Client: My target is a TIGR03089 family protein from Arthrobacter, possibly just one domain of it: MAPLKSVAELCESLRSASGAPRLIWYGPGSERVELSGRVLENWVAKTSNMLVEELDAVAGTVVAVGMPPHWKSLVWALASWQVGAVTVLRDETVRNEGTAPGDGAPVDVRLTMDAAPEAPVGRGGGREDELLVLVAPGALDMRWPGTLPSGAVDYAATVRAFGDVYLEDPADSSAELIRAGGKSFTFNDLLDGADQPAEGIWLVPASLPLLTVLPAAVRIWAAGGTVVLVHPEVEVTDRLMEGERVTARLAV

The starting design is a 68-residue minibinder: SNDEEKEIIEELIEEIEDRIDELKEVYEEIKEADPNDEFEKRKILSKLIFILMELMDTLMQLKKELER

Predicted starting complex, target first:
């Protein structure tokens, strides 16, 4: 099988994958979500269509990912990359007090799962023009469970209205995908890891930084593998490892 | 435009067929499940609920396209 060269090829490989899951999420409250490659790509396509049609995304749109690793944050990353947007993440290895994702650059879309999100002060330029998107974490959440700040977009209430097929031309295969702590990563940069595992069912702790989880997920999926993403509150027992047929654990 | 709408409907039908195949597989898992294995029952239930939610979303999209 030829190596993948772009996000578009990755998304197509997920859409055309047979049977086996590609993403399994273990969340608080005994939540378990299992997505085949086809269903994962359906969520990615819906989110990409929402980005273009509702959020006015274009190539170069800046999406600040203010969410921890989560099945929905992985969907948003893939969807952003598919439309030519760049995701801005925190670099957990560089701690700058008072520094938020997207430090030093304008942010067009800000994603959050926080129950009490910080709303931009006023409107009229820079951060004041950014759109706030609230991402309810539950798979069965049909809308944001709390009060929606003025002008904010409710992902759960909106995304299901968009189509499962993304029909726009592919984004530039050399486009910047991730920006974090002054670093920049393209698709090829995410795959650059000769000592990384090939295939298998990988347990990935959601306590790891998103800057670690996203490249690992891309490499695992590119090898035809499965990501089992586990929230920090969920105990990883021998039964979970056996029941999901985990073959490897992602180590820092 | 009519060709584009026809293609969308065909994709939605394929999605419905895929969800139905997945439901059939889960049904076989239910029939073979150990009734005393709580982990297995939780896993099967999570698959069933999510597949049904995805099927409902697809059916709502198909309804919308057919009403155009």

Where does it sit?

Consultant: Its second helix runs from the target's Y26, R32 and R239, past the A139/L140 loop, to W43 and R160. Acidic residues on its first helix pair with the target's R15 and R38. All structures and binding changes here are computed, not measured in a lab.

Client: What does D3E/M53Q do in round one?

Consultant: The binder's D3 has no lasting contact, while M53 rests against the target's L140 and R160. Computed binding goes up, and both mutations enter the running best. E3 stays off the interface, and Q53 lies against L140 and M142. An amide may suit this partly polar patch, though the two mutations can't be separated.

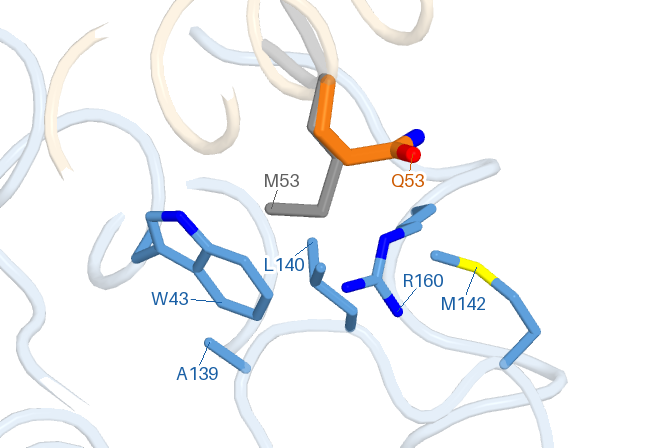
M53Q near the target's L140, M142 and R160, with the old side chain gray, the new one orange and target residues blue. The close-ups each come from a single predicted structure, whose polar contacts are dashed; the text follows the consensus of the predictions, so the two can differ.

Client: And I16V?

Consultant: I16, in the first helix, doesn't engage the target. The mutation is predicted to be neutral and isn't kept. V16 makes no contact either, but the binder shifts, giving up salt bridges to the target's R15 and R38 for hydrogen bonds to G27 and S30, apparently an even trade.

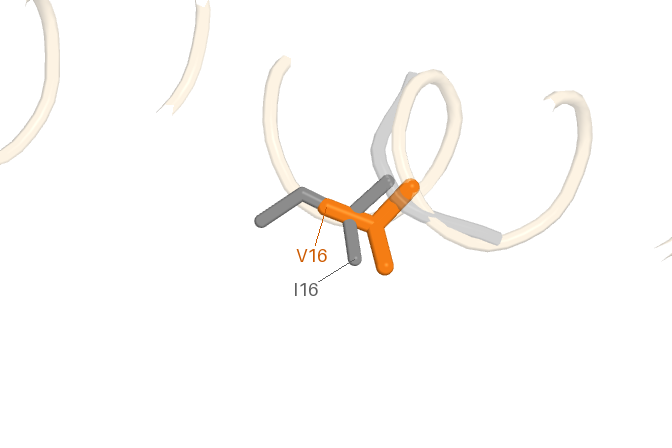
I16V, with the old binder overlaid on the new pose and no target residue near enough to draw.

Client: What about D37Q/S46W?

Consultant: D37, in the binder's loop, forms a salt bridge with the target's R239, and S46 hydrogen-bonds to R32. Predicted affinity falls sharply, and no reliable placement emerges. Tryptophan may be too bulky beside that strand, or the lost charge may matter.

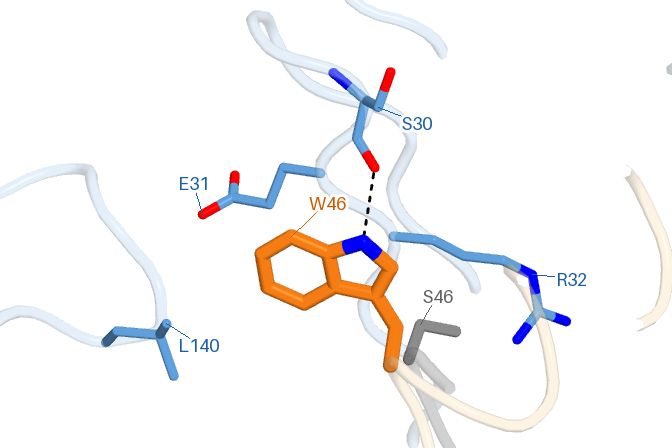
S46W beside the target's S30, E31, R32 and L140.

Client: What happens with D57E?

Consultant: D57, on the second helix, is salt-bridged to the target's R160. This round comes out behind in the prediction. E57 still touches R160 but loses the bridge, and neighboring contacts with M142 and V39 go too. The extra carbon probably pushes the polar tip out of position.

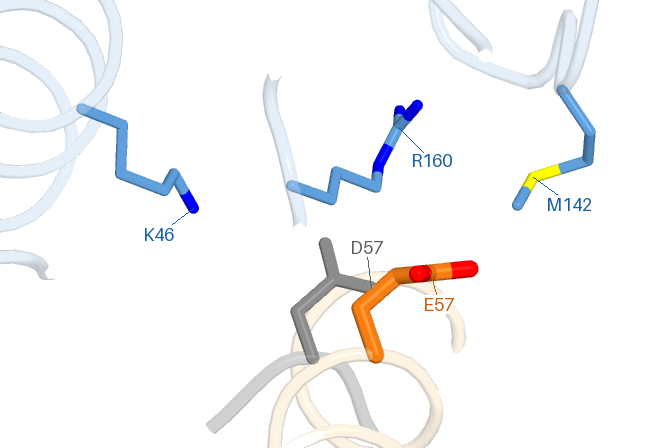
D57E with the target's K46, M142 and R160.

Client: How does D37F/E54R fare?

Consultant: D37 pairs with the target's R239, while E54 leans on V39 and hydrogen-bonds to W43. Computed binding goes down steeply, leaving no trustworthy pose. Removing two acids and adding a positive charge plausibly clashes with this arginine-rich surface, but either mutation could be responsible.

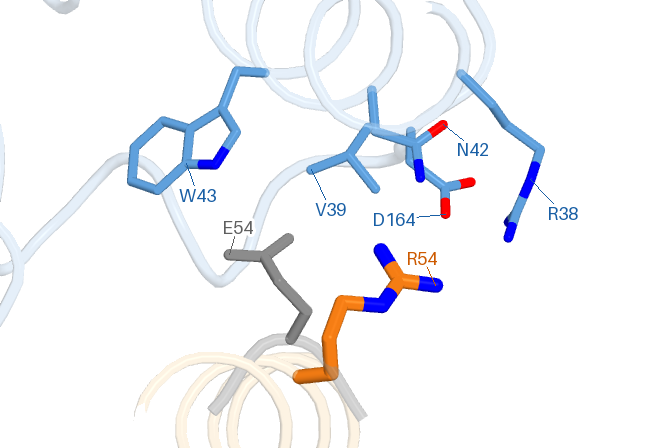
E54R among the target's R38, V39, N42, W43 and D164.

Client: And R42Q?

Consultant: The binder's R42 only grazes the target's S30. The mutation is predicted to be tolerated, without gain, so it isn't carried forward. Q42 has no steady partner, suggesting that arginine contributes little in this pose.

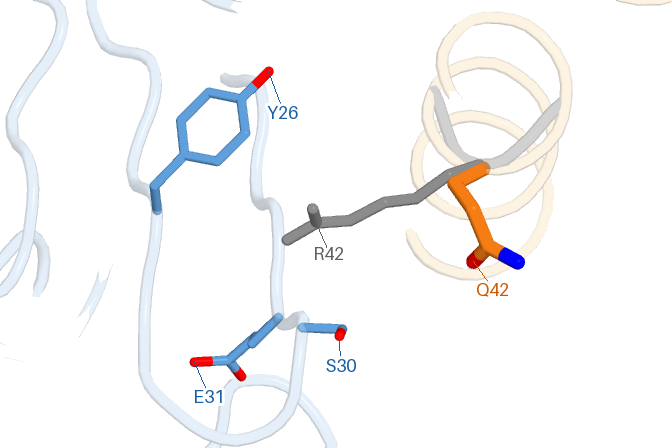
R42Q near the target's Y26, S30 and E31.

Client: What comes of F39L/R42E?

Consultant: F39, early in the second helix, nestles among the target's Y26, R239, L240 and G243, and R42 skims S30. The pair is predicted to be severely damaging, with no dependable docking. Leucine may fail to cover the patch that the flat ring does, though this round doesn't isolate it.

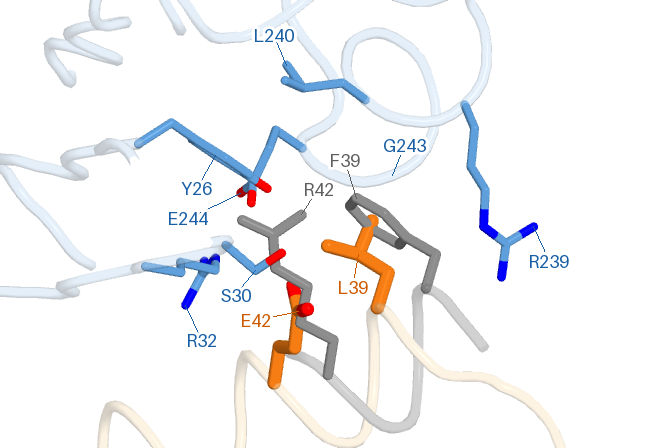
F39L/R42E with the target's Y26, S30, R32, R239, L240 and G243.

Client: How about E22V/E40T?

Consultant: Both glutamates are peripheral, E22 brushing the target's S36 and E40 brushing R239. The design comes out far behind in the prediction. V22 contacts nothing, T40 hydrogen-bonds to R239, and the binder's K43 loses its salt bridge to E244. That hardly explains so large a drop, although both replacements are beta-branched and could weaken the helices.

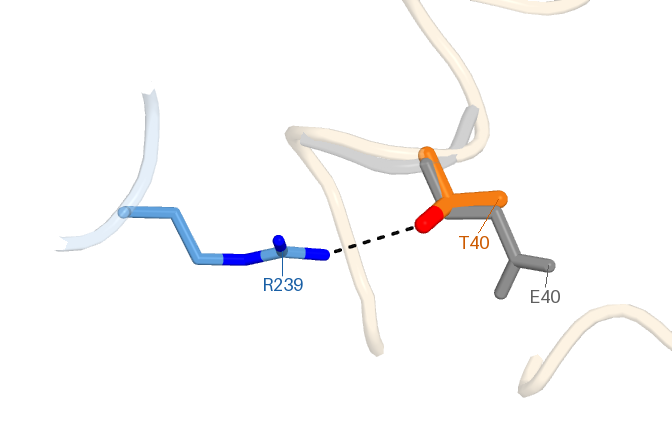
E40T beside the target's R239.

Client: What does M60A do?

Consultant: M60, late in the second helix, has no stable contact with the target. The mutation is predicted to boost binding and joins the running best. A60 sits against the target's R160, and the binder shifts, gaining hydrogen bonds to G27 and S30 while losing first-helix salt bridges to R15 and R38. I16V gives a similar shift without benefit, so the gain probably comes from alanine letting the helix approach R160 closely.

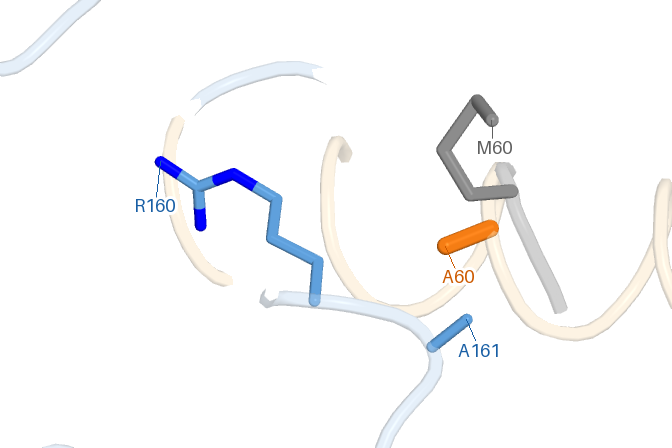
M60A near the target's R160 and A161, with the old binder overlaid on the new pose.

Client: And N36E/R42E?

Consultant: The loop residue N36 has no target partner. R42 now lies against the target's Y26, S30, R32 and V234, hydrogen-bonding to the backbone of G27 and E31. Predicted affinity rises, and both mutations are kept. E36 makes no contact, while E42 still meets Y26, S30 and R32. Elsewhere, the binder's Y27 reaches L140, K31 reaches G29, and E40 forms a salt bridge with R239. Added negative charge may suit the nearby arginines. It also makes F39L the likelier culprit in the earlier pairing with R42E.

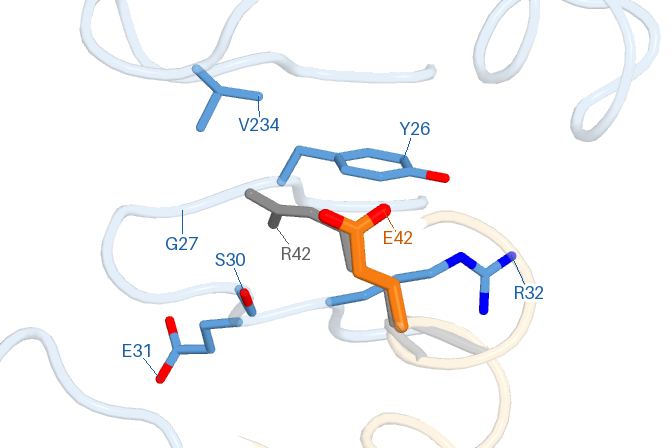
R42E among the target's Y26, G27, S30, E31, R32 and V234.

Client: What about F39Y/Q61K?

Consultant: F39 rests on the target's R239, G243 and E244, and Q61 hydrogen-bonds to the backbone of R160 and A161. Computed binding holds level, so the running best stands. Y39 keeps the ring's contacts and adds a hydrogen bond to the G243 backbone, whereas K61 makes only glancing contact. A gain and a loss may cancel.

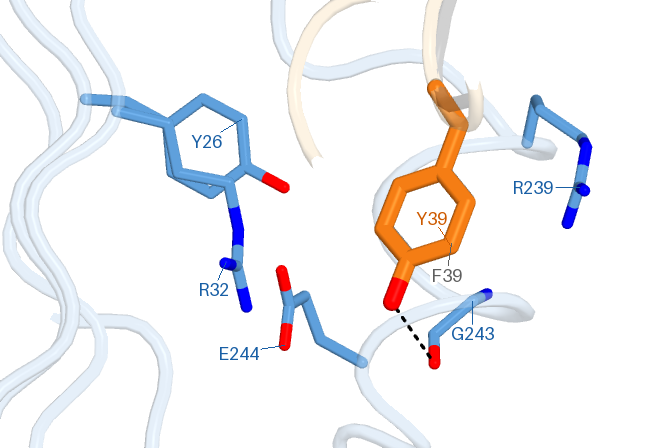
F39Y with the target's Y26, R32, R239, G243 and E244.

Client: How does Y27F/Q53L turn out?

Consultant: The binder's Y27 leans on the target's L140, and Q53 now hydrogen-bonds to the A139 backbone. Together the mutations are predicted to diminish binding. F27 leaves L140 and just brushes S30, while L53 sits loosely near W43, A139, L140 and R160. Each loses a polar group, and leucine can't replace the amide's hydrogen bond, but their shares of the drop are unclear.

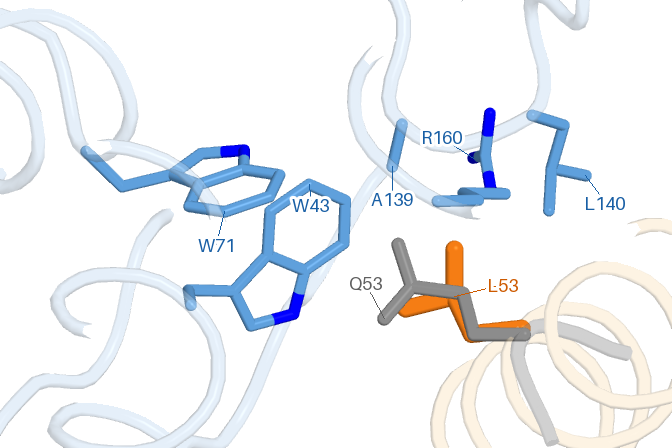
Q53L near the target's W43, W71, A139, L140 and R160.

Client: And Q53M/A60M?

Consultant: Q53 holds the target's A139 backbone, and A60 fits against R160 and A161. Restoring both methionines sends computed binding down a long way. M53 touches A139 and L140 without the hydrogen bond, M60 loses contact, and the binder slides back toward the target's R38. Bulk at 60 probably hinders the close approach, with position 53 perhaps adding to the loss.

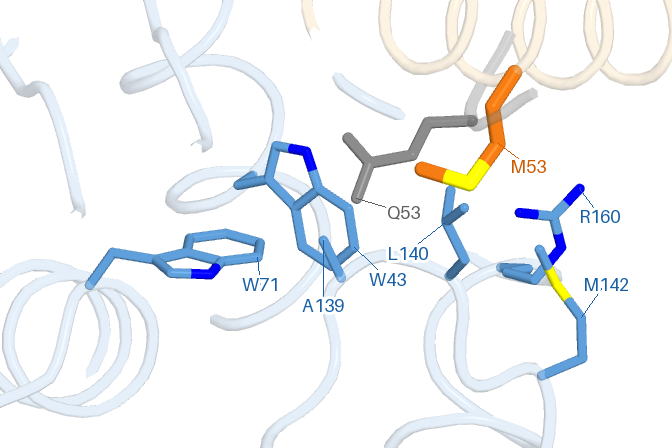
Q53M with the target's W43, A139, L140, M142 and R160.

Client: What does D57N do?

Consultant: D57 still has its salt bridge to the target's R160. Predicted affinity is essentially unchanged, and aspartate stays. N57 touches R160 and hydrogen-bonds to it. Set beside D57E, this suggests that a short polar side chain matters more here than charge.

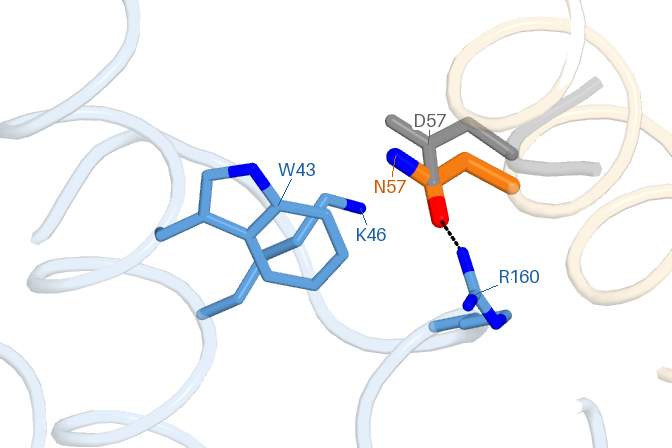
D57N with the target's W43, K46 and R160.

Client: What happens with K43D/M56D?

Consultant: The binder's K43 sits near the target's R32, a like charge, and M56 lies against L140, M142 and R160. Predicted affinity falls drastically, and the binder finds no convincing position. K43D looks helpful on charge alone, so I suspect the cost of putting a carboxylate against greasy L140 and M142, though neither mutation is isolated.

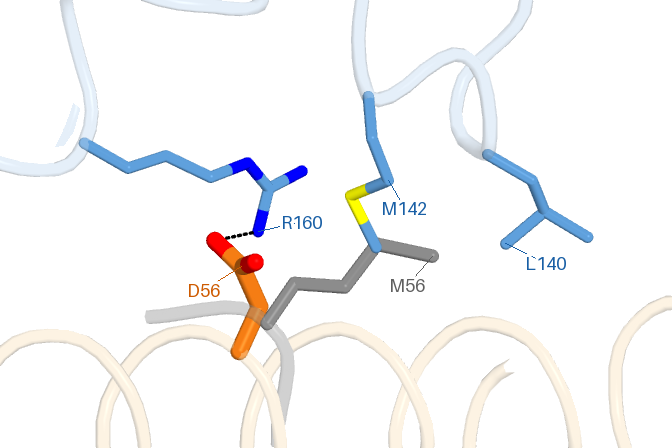
M56D beside the target's L140, M142 and R160.

Client: How about Y27D?

Consultant: Y27 reaches from the first helix to the target's L140. The mutation is predicted to be highly damaging. D27 makes no steady contact, and the binder swings back toward the target's R15 and R38, losing contacts with G29, S30 and E244. Tyrosine seems to steady the pose by covering L140, which a small charged group can't do.

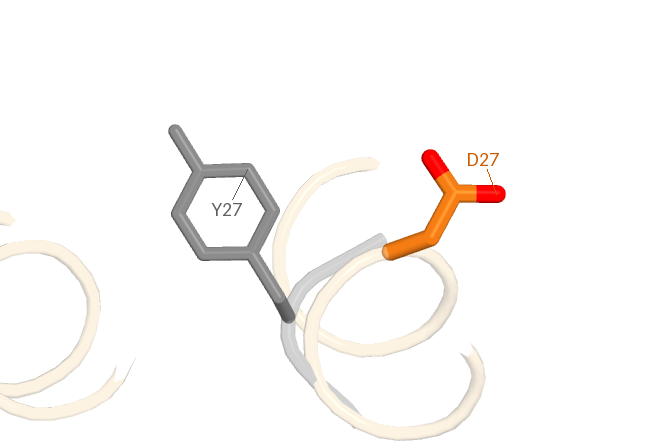
Y27D, with the old binder overlaid on the new pose and no target residue within drawing range.

Client: And E42R?

Consultant: E42 lies against the target's Y26, S30 and R32. Computed binding stays about level, so glutamate remains. R42 keeps those contacts and regains V234 and the backbone hydrogen bonds to G27 and E31. Charge here seems unimportant, which points to N36E as a source of the earlier gain, though contacts don't explain how.

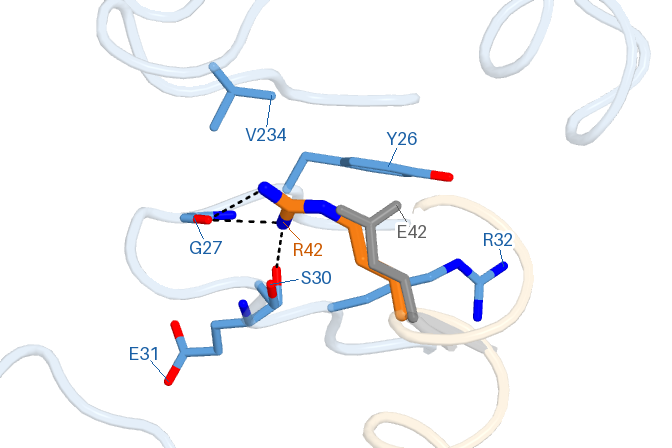
E42R among the target's Y26, G27, S30, E31, R32 and V234.

Client: Which design is best overall?

Consultant: The one carrying D3E/N36E/R42E/M53Q/M60A, which comes out far ahead of the start in the prediction, with a confidently modelled interface: SNEEEKEIIEELIEEIEDRIDELKEVYEEIKEADPEDEFEKEKILSKLIFILQELMDTLAQLKKELER

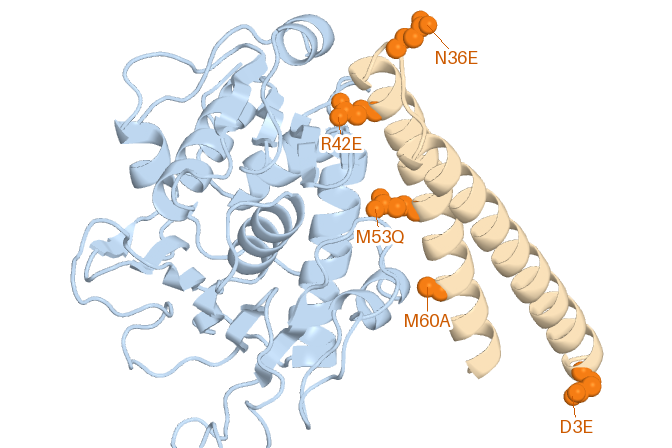
The whole final complex, with the target pale blue, the binder pale orange and side chains that differ from the start as orange spheres.

Client: So what does this target want from a binder?

Consultant: The predictions favor a helix lying from the target's R239 to R160, with nonpolar cover for L140 from the binder's Y27, I49, L52 and M56. At one end, they favor an aromatic ring at binder position 39, acids at 37 and 40 facing R239, and a small serine at 46 against R32. Toward the other, they favor glutamine at 53 for the A139 backbone, aspartate or asparagine at 57 for R160, and alanine at 60. Position 42 is permissive.

They disfavor aspartate at 27 and glutamate at 57. Bulk at 60 also looks costly. Tryptophan at 46, leucine at 39, charge at 56, and losing the loop's acid at 37 are worth avoiding too, though that evidence comes only from paired mutations.